The target was the 3-phenylpropionate/cinnamic acid dioxygenase ferredoxin subunit from Advenella kashmirensis.

Target sequence: MLFACIVLPIHAAPLHIQNDVSACAAIQARAVSTQADLVLADIAIDSHKPVGDCGCLSALIQYHSEVSVGGSPQVLQSGLLAVKHSEEKRLVLATEPGLIADSPVSLRFSCAPPL

Starting nanobody, numbered sequentially along its chain: QVQLQESGGGLVQAGGSLRLSCAASGNISSEDMMGWYRQAPGKEREFVAGIIDDDFISYADSVKGRFTISRDNAKNTVYLQMNSLKPEDTAVYYCAVVPVGPGPRGGLYAYWGQGTQVTVSS

Co-folded model of the target and the binder:
Amino acid sequence: MLFACIVLPIHAAPLHIQNDVSACAAIQARAVSTQADLVLADIAIDSHKPVGDCGCLSALIQYHSEVSVGGSPQVLQSGLLAVKHSEEKRLVLATEPGLIADSPVSLRFSCAPPL
Amino acid sequence: QVQLQESGGGLVQAGGSLRLSCAASGNISSEDMMGWYRQAPGKEREFVAGIIDDDFISYADSVKGRFTISRDNAKNTVYLQMNSLKPEDTAVYYCAVVPVGPGPRGGLYAYWGQGTQVTVSS
Repeated sequence: MLFACIVLPIHAAPLHIQNDVSACAAIQARAVSTQADLVLADIAIDSHKPVGDCGCLSALIQYHSEVSVGGSPQVLQSGLLAVKHSEEKRLVLATEPGLIADSPVSLRFSCAPPL
Repeated sequence: QVQLQESGGGLVQAGGSLRLSCAASGNISSEDMMGWYRQAPGKEREFVAGIIDDDFISYADSVKGRFTISRDNAKNTVYLQMNSLKPEDTAVYYCAVVPVGPGPRGGLYAYWGQGTQVTVSS
């Protein structure tokens, strides 16, 4: 049979991870979807030590979703998450799809700032 | 809406101990952080300790080994046991609830108590 099923690569929505706490947790994108006008990212977190060991002052890390507009980053959504163990999380990237359109999205993770 | 009530502050000599309590009312998840912050006169408010659920805990370096945070999820109450107190621990201590998840308008926010004074004399 000359045809194995040719599986063409499916372009996932371009989601770029910037992980400033990589010494404590690895973070990988799984999927991007739209539900009820929210644009959502499914991410996998592989935690191997508490984020406090990476200089975080609280038990929380912060995320930002960003797109580039005219060469300048524009934050679409920020939020807090806790990384207690290895798990999968669903994050809001944007509150409507038009804010992203077809632009690449950067998802940045860092220690939560002081409140 | 969340409301917070601190108690347990007071005057204590250096080397002494105090236990702070904070009861929260309103819609709080065990997955939200409850914590303690403090503010000395003329200084910015600083993080002291935080707890998610009843076991995921973080401390500021200045209090590690001396302070212990704990949480009773059934009562929505967080505690701060403060041992080996020093004059530099003198501050108003604020309870906070920090919702976990996306922030309104892309920002971070917390609910704050009214504060309880802790004074450590030398």

Every structure and binding outcome that follows was computed, and none was measured.

## Candidate 1

We began with p.Pro102Asp, at a CDR3 proline that rested against target Gln77 and Val92. The edit was predicted to be harmful, so the starting design remained the parent sequence, our best so far. No reliable binding position emerged. Aspartate may have cost the loop its rigidity while placing a charge beside a nonpolar valine.

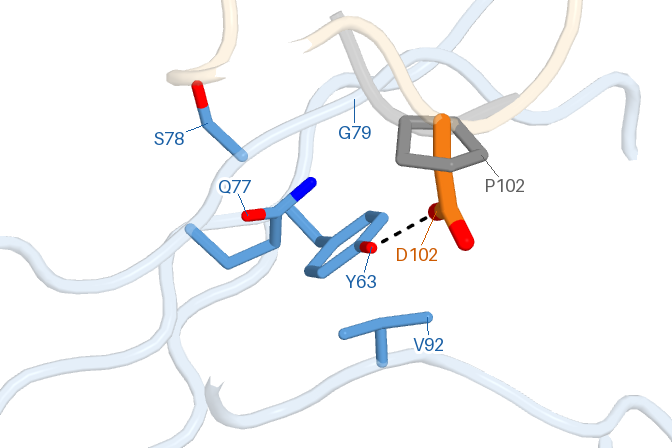
Binder edit p.Pro102Asp, with the old side chain gray, the new one orange, and target Tyr63, Gln77, Ser78, Gly79 and Val92 blue. In every panel, a dashed line is a polar contact in that particular model; the description keeps to bonds found in a majority of the models.

## Candidate 2

Next, p.Tyr59Phe removed the hydroxyl from a CDR2 tyrosine that had no stable contact with the target. This was predicted to be harmless but offered no gain, and it was not kept. Phenylalanine made no lasting contact either, which probably explained the indifference.

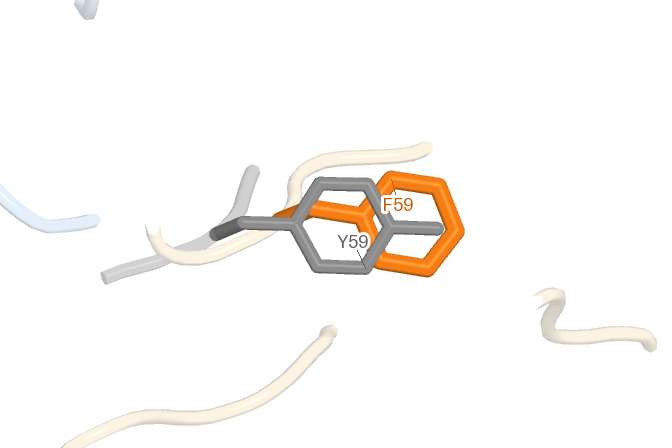
Binder edit p.Tyr59Phe, with no target residue near enough to draw.

## Candidate 3

In p.Phe56Arg/p.Leu108Pro, two loops changed. The CDR2 phenylalanine had touched target Ala59, Val83 and Lys84, and the CDR3 leucine had touched target Gln62, Leu80, Pro113 and Leu115. The pair was expected to help greatly, and this candidate became the parent sequence.

Arginine hydrogen-bonded to the backbone and side chain of target Ser47 and lay against Lys84. Proline kept the leucine's nonpolar partners but left target Gln62. Elsewhere, binder Met33 reached target Ala59, binder Ile52 reached target Leu60, and binder Arg45 hydrogen-bonded to the backbone of target Leu115. Binder Glu31 lost its salt bridge to target Lys84. New polar bonds and a stiffer CDR3 were plausible causes, though neither edit could be credited alone.

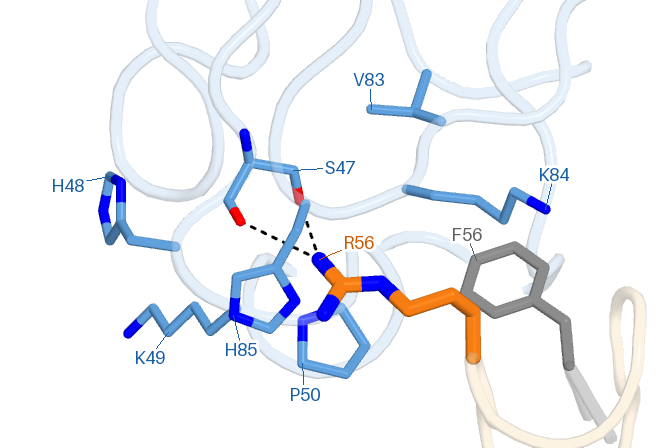
Binder edit p.Phe56Arg among target residues including Ser47, Pro50, Val83 and Lys84.

## Candidate 4

The edit p.Pro99Ile replaced a CDR3 proline that only grazed target Leu80. It was expected to hurt badly. Isoleucine grazed the same residue, but binder Met33 lost target Ala59, and binder Arg45 lost its bond to target Leu115. The proline's ring probably mattered by holding the loop in shape.

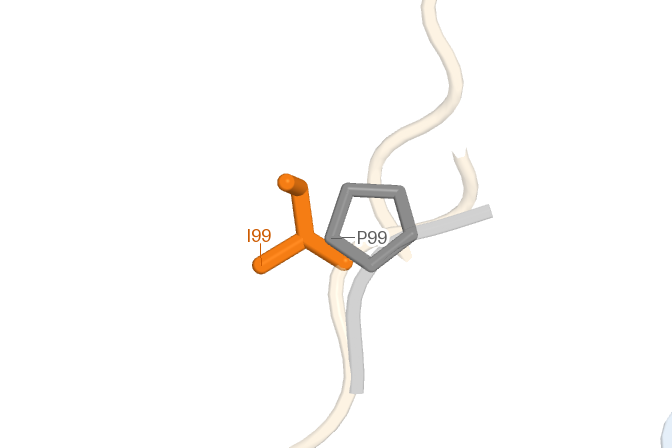
Binder edit p.Pro99Ile, with no target residue within drawing range.

## Candidate 5

With p.Arg56Pro/p.Tyr109Leu, the binder exchanged the arginine that engaged target Ser47 and Lys84, and a CDR3 tyrosine that brushed target Leu115. The combination was predicted to be very harmful, and the binder could not be placed with confidence. Proline could not supply arginine's hydrogen bonds and may have distorted CDR2, although the leucine could also have contributed.

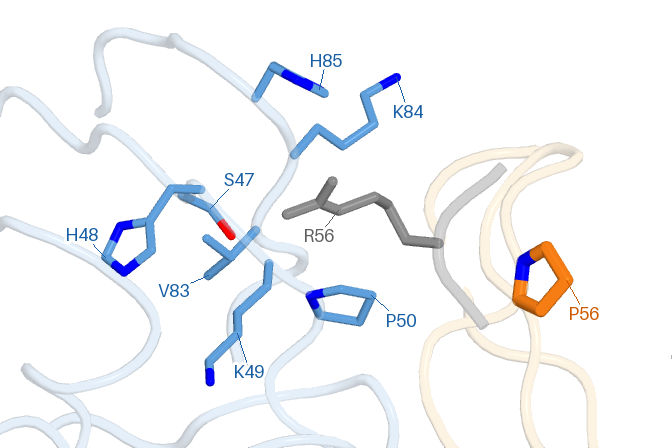
Binder edit p.Arg56Pro, laid onto the earlier design's pose near target Ser47, Pro50, Val83 and Lys84.

## Candidate 6

Both edits in p.Val100Ile/p.Pro108Gly fell in CDR3. The valine had nestled against target Leu60, Leu81 and Ala82, and the proline against target Leu80, Pro113 and Leu115. Together they were expected to hurt severely. No dependable complex emerged. Isoleucine may have crowded a snug site, or glycine may have given up nonpolar contact and rigidity.

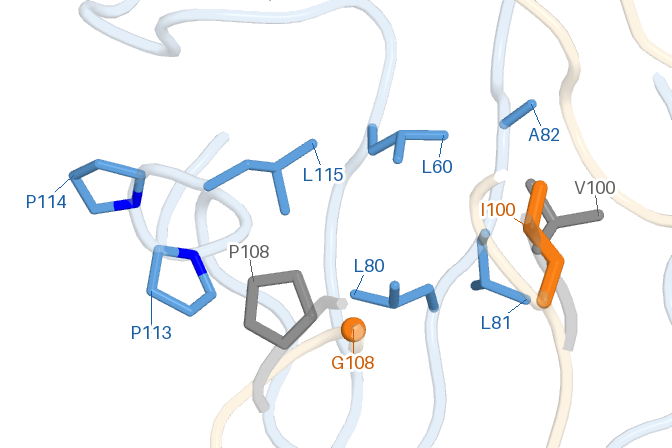
Binder edits p.Val100Ile/p.Pro108Gly beside target Leu60, Leu80 to Ala82, and Pro113 to Leu115.

## Candidate 7

Then came p.Ser58Asn in CDR2. The serine had hydrogen-bonded to the backbone of target Gly52 and Ser58 and touched Ala59. This edit was predicted to be strongly harmful.

Asparagine bonded to the backbone of target Cys56 and Ser58 and lay against target Ser58 and Ala59, while binder Glu31 regained its salt bridge to target Lys84. These contacts did not explain the setback, though the larger amide may have fitted poorly.

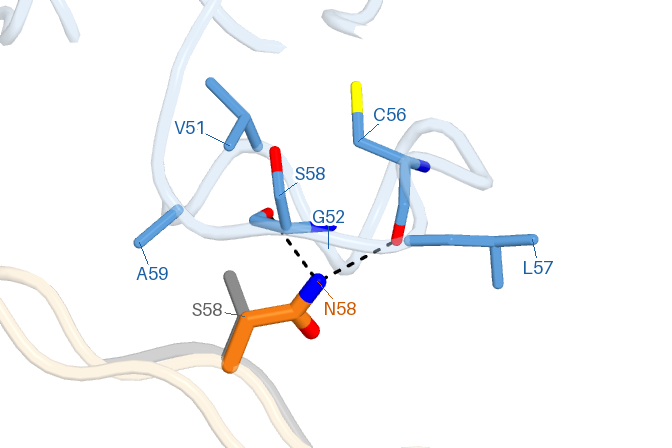
Binder edit p.Ser58Asn facing target Gly52, Cys56, Ser58 and Ala59.

## Candidate 8

The pair p.Asp53Ala/p.Gly106Asn changed a CDR2 aspartate salt-bridged to target Lys84 and a CDR3 glycine whose backbone bonded to target Ser78. It was expected to hurt greatly, and it left the binding position uncertain. Losing the complementary charge, restricting the glycine's backbone, or both could have been responsible.

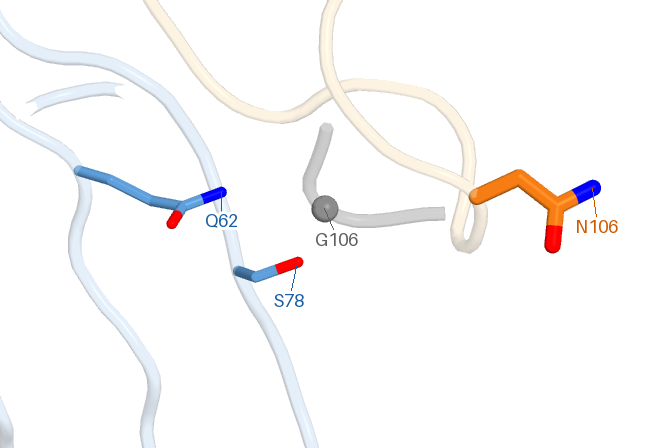
Binder edit p.Gly106Asn, laid onto the earlier design's pose near target Gln62 and Ser78.

## Candidate 9

With p.Ser58Phe, we returned to the binder serine that bonded to the backbone of target Gly52 and Ser58 and touched Ala59. Phenylalanine was predicted to be very harmful, and gave no trustworthy placement. Its ring could not replace the hydroxyl's hydrogen bonds and was probably too bulky so near the target backbone.

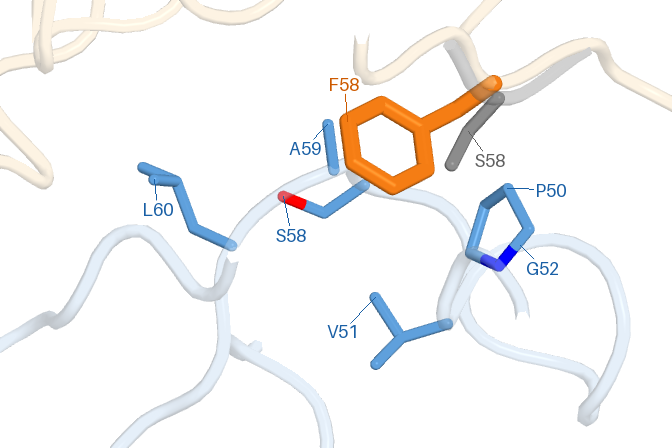
Binder edit p.Ser58Phe, laid onto the earlier design's pose near target Gly52, Ser58 and Ala59.

## Candidate 10

In CDR3, p.Gly101Ile added a side chain where the binder's backbone hydrogen-bonded to that of target Leu80. The edit was expected to hurt badly. Isoleucine held no stable target contact, although binder Arg56 gained a hydrogen bond to target His85. The backbone pairing probably depended on glycine's small size or unusual freedom to bend.

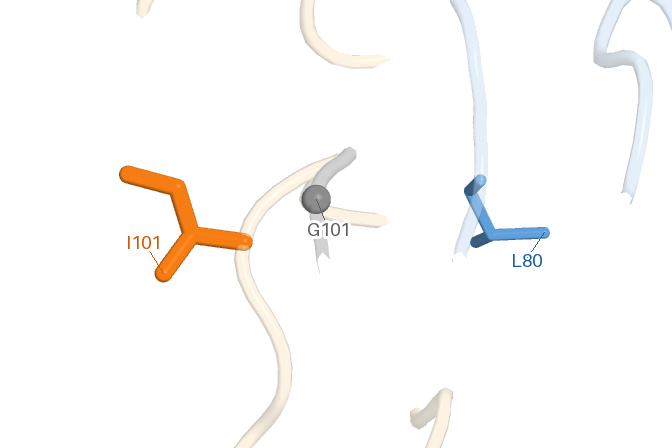
Binder edit p.Gly101Ile beside target Leu80.

## Candidate 11

Two tyrosines entered with p.Met33Tyr/p.Gly50Tyr. The CDR1 methionine had lain across target Ser58, Ala59 and Leu60, while the CDR2 glycine had just skimmed target Ala59. This candidate was predicted to be severely harmful. Its placement was unresolved, perhaps because one or both rings overcrowded the same stretch of target loop.

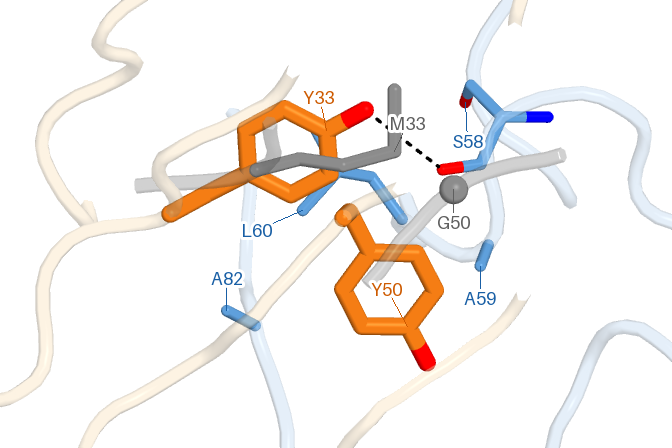
Binder edits p.Met33Tyr/p.Gly50Tyr with target Ser58, Ala59, Leu60 and Ala82.

## Candidate 12

The edit p.Gly101Asp revisited the binder glycine paired with the backbone of target Leu80. Aspartate was expected to hurt greatly, and no reliable complex formed in the model. Since a charged and a nonpolar replacement both fared poorly, the likely problem was having a side chain there at all.

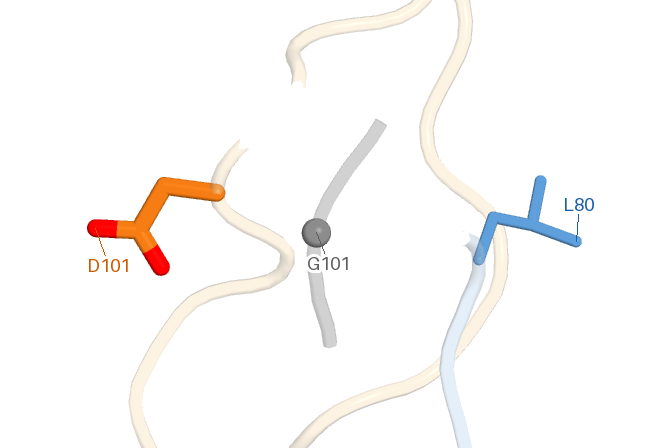
Binder edit p.Gly101Asp beside target Leu80.

## Candidate 13

Next, p.Gly50Ile enlarged the CDR2 glycine that skimmed target Ala59. It was predicted to be harmful. The binder adopted a different pose, with the isoleucine against target Leu38, suggesting that the original arrangement had no room for a bulky residue here.

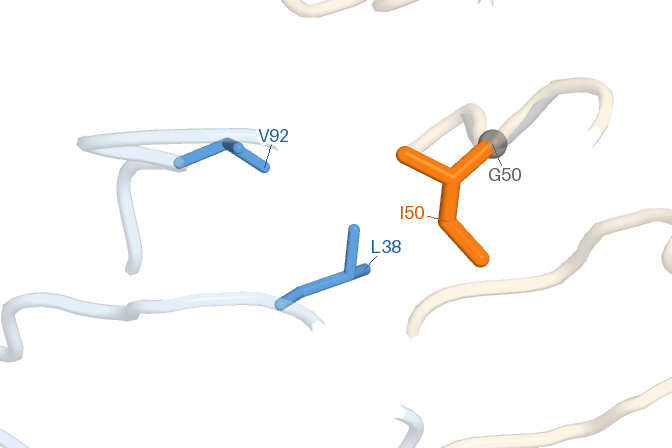
Binder edit p.Gly50Ile near target Leu38 and Val92, with the old binder laid onto the new pose.

## Candidate 14

In CDR2, p.Asp53Gly/p.Arg56Phe replaced the aspartate paired with target Lys84 and the arginine that engaged target Ser47 and Lys84. These edits were expected to hurt severely.

Glycine made no lasting contact, and phenylalanine returned to target Ala59, Val83 and Lys84. Binder Met33 and Ile52 both lost target Ala59, and the isoleucine also lost target Leu60. The missing polar interactions may have loosened CDR2, but the two edits' shares could not be separated.

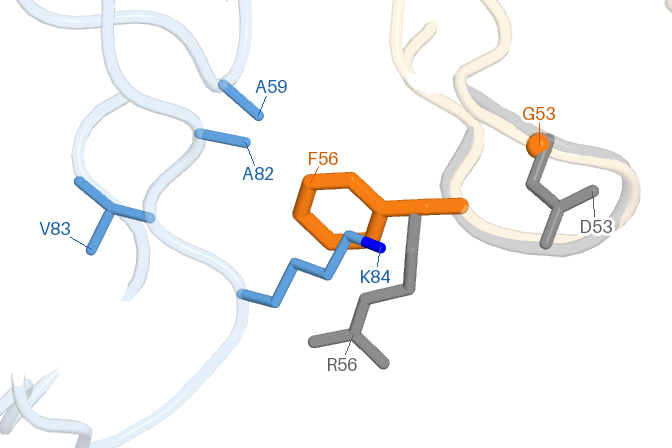
Binder edits p.Asp53Gly/p.Arg56Phe near target Ala59, Ala82, Val83 and Lys84, with the old binder laid onto the new pose.

## Candidate 15

The edit p.Ile52Val trimmed one carbon from a CDR2 residue touching target Ala59, Leu60 and Ala82. It was predicted to be helpful and joined the parent sequence. Valine kept target Ala59 and Leu60 but no longer reached Ala82. The contacts alone did not explain the gain; perhaps a shorter side chain let the surfaces settle with less strain.

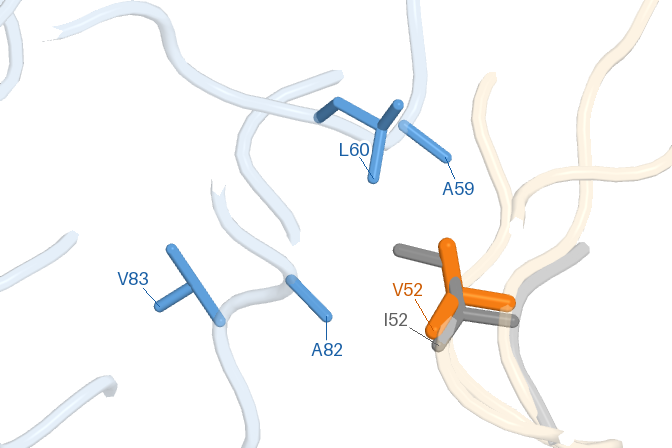
Binder edit p.Ile52Val with target Ala59, Leu60, Ala82 and Val83.

## Candidate 16

With p.Gly103Tyr, a ring replaced a CDR3 glycine whose backbone bonded to that of target Ser78. This edit was expected to help, and it too was carried into the parent sequence.

Tyrosine preserved the backbone bond, lay along target Ser78, Gly79 and Leu80, and hydrogen-bonded to target Gln62. Having no side chain, target Gly79 probably offered an open stretch of strand that a flat ring could cover.

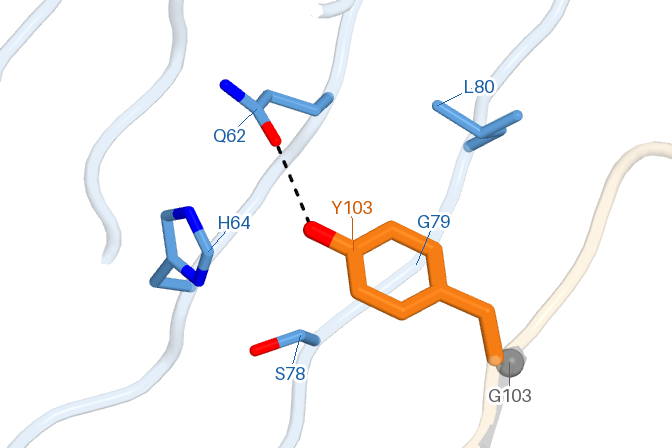
Binder edit p.Gly103Tyr with target Gln62, His64, Ser78, Gly79 and Leu80.

## Candidate 17

The edit p.Ser58Tyr changed the binder serine, which by now bonded to the backbone of target Cys56 and Ser58 and touched target Ser58 and Ala59. Tyrosine was predicted to be very harmful.

It kept target Ala59 but bonded to the backbone of target Val83, and the pose shifted. Binder Met33 lost target Ser58 and Ala59, and binder Tyr37 lost target Leu115. As with asparagine and phenylalanine, excess size seemed the likely cause.

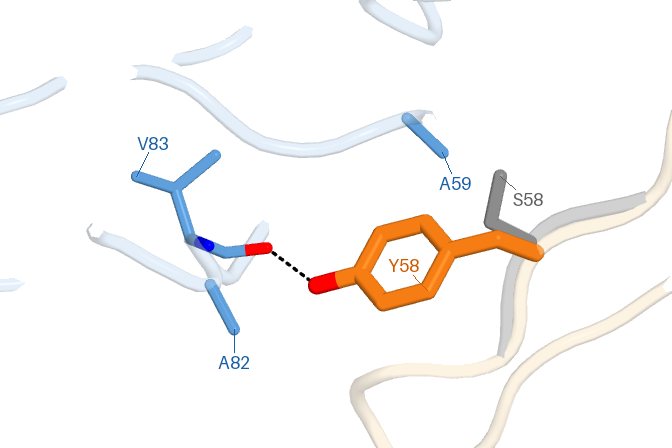
Binder edit p.Ser58Tyr near target Ala59, Ala82 and Val83, with the old binder laid onto the new pose.

## Candidate 18

Here p.Met33Tyr appeared alone, replacing the CDR1 methionine that spanned target Ser58, Ala59 and Leu60. It was expected to hurt badly. Tyrosine kept target Ser58 and Leu60 but not Ala59. Although binder Ala110 reached target Leu115, binder Phe47 lost target Ser58, and binder Ser58 lost its bonds to the target backbone. The rigid ring may have wedged its neighbours away from that loop.

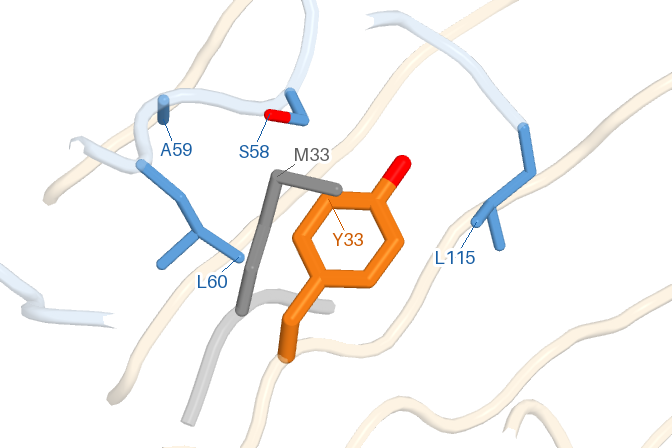
Binder edit p.Met33Tyr with target Ser58, Ala59, Leu60 and Leu115.

## Candidate 19

The pair p.Met33Leu/p.Tyr103Ser replaced that same methionine, on target Ser58 to Leu60, and the CDR3 tyrosine that covered target Ser78 to Leu80 and bonded to Gln62. It was predicted to be strongly harmful and was not kept.

Leucine touched only target Leu60, and serine retained only the backbone bond to target Ser78. Binder Arg56 gained contacts with target Ala82 and Val83, but binder Tyr37 lost target Leu115, and binder Ser58 lost its bond to target Ser58. Reduced coverage at either edited site could have been to blame.

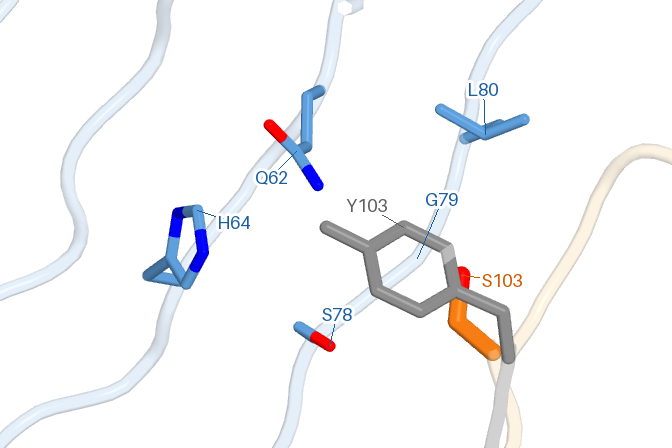
Binder edit p.Tyr103Ser with target Gln62, His64, Ser78, Gly79 and Leu80.

## The resulting design

The best design carried p.Ile52Val/p.Phe56Arg/p.Gly103Tyr/p.Leu108Pro. Together these edits were expected to help greatly over the start, and the interface was modelled with confidence.

Final sequence: QVQLQESGGGLVQAGGSLRLSCAASGNISSEDMMGWYRQAPGKEREFVAGIVDDDRISYADSVKGRFTISRDNAKNTVYLQMNSLKPEDTAVYYCAVVPVGPYPRGGPYAYWGQGTQVTVSS

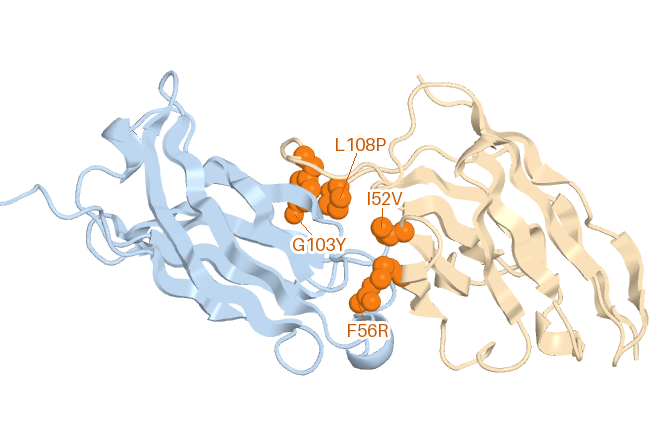
The whole final complex, with the target pale blue, the binder pale orange, and side chains that differ from the start as orange spheres.

So what did this target want? In CDR3, the predictions favored backbone pairing with the target strand at Ser78 and Leu80, with glycine at binder position 101 and a hydrogen-bonding aromatic at 103. Compact nonpolar binder residues, Val98, Val100 and Pro108, covered target Leu60, Leu80 and Leu115 between them, and framework Tyr37 and Trp112 also met that last leucine.

Against the target loop from Cys56 to Leu60, they favored a close fit on the binder's side: flexible Met33, tiny Gly50, short Val52 and a small hydroxyl at Ser58, alongside framework Phe47. Near target Ser47 and Lys84, they favored binder Arg56 and Asp53, though these, like Pro108, were only tested in paired edits.

The predictions argued against extra bulk at binder positions 33, 50 and 58, side chains at 101, and replacing Pro99 or Pro102. The one place they rewarded an added ring was position 103, where it could lie along the target strand and leave the backbone pairing intact.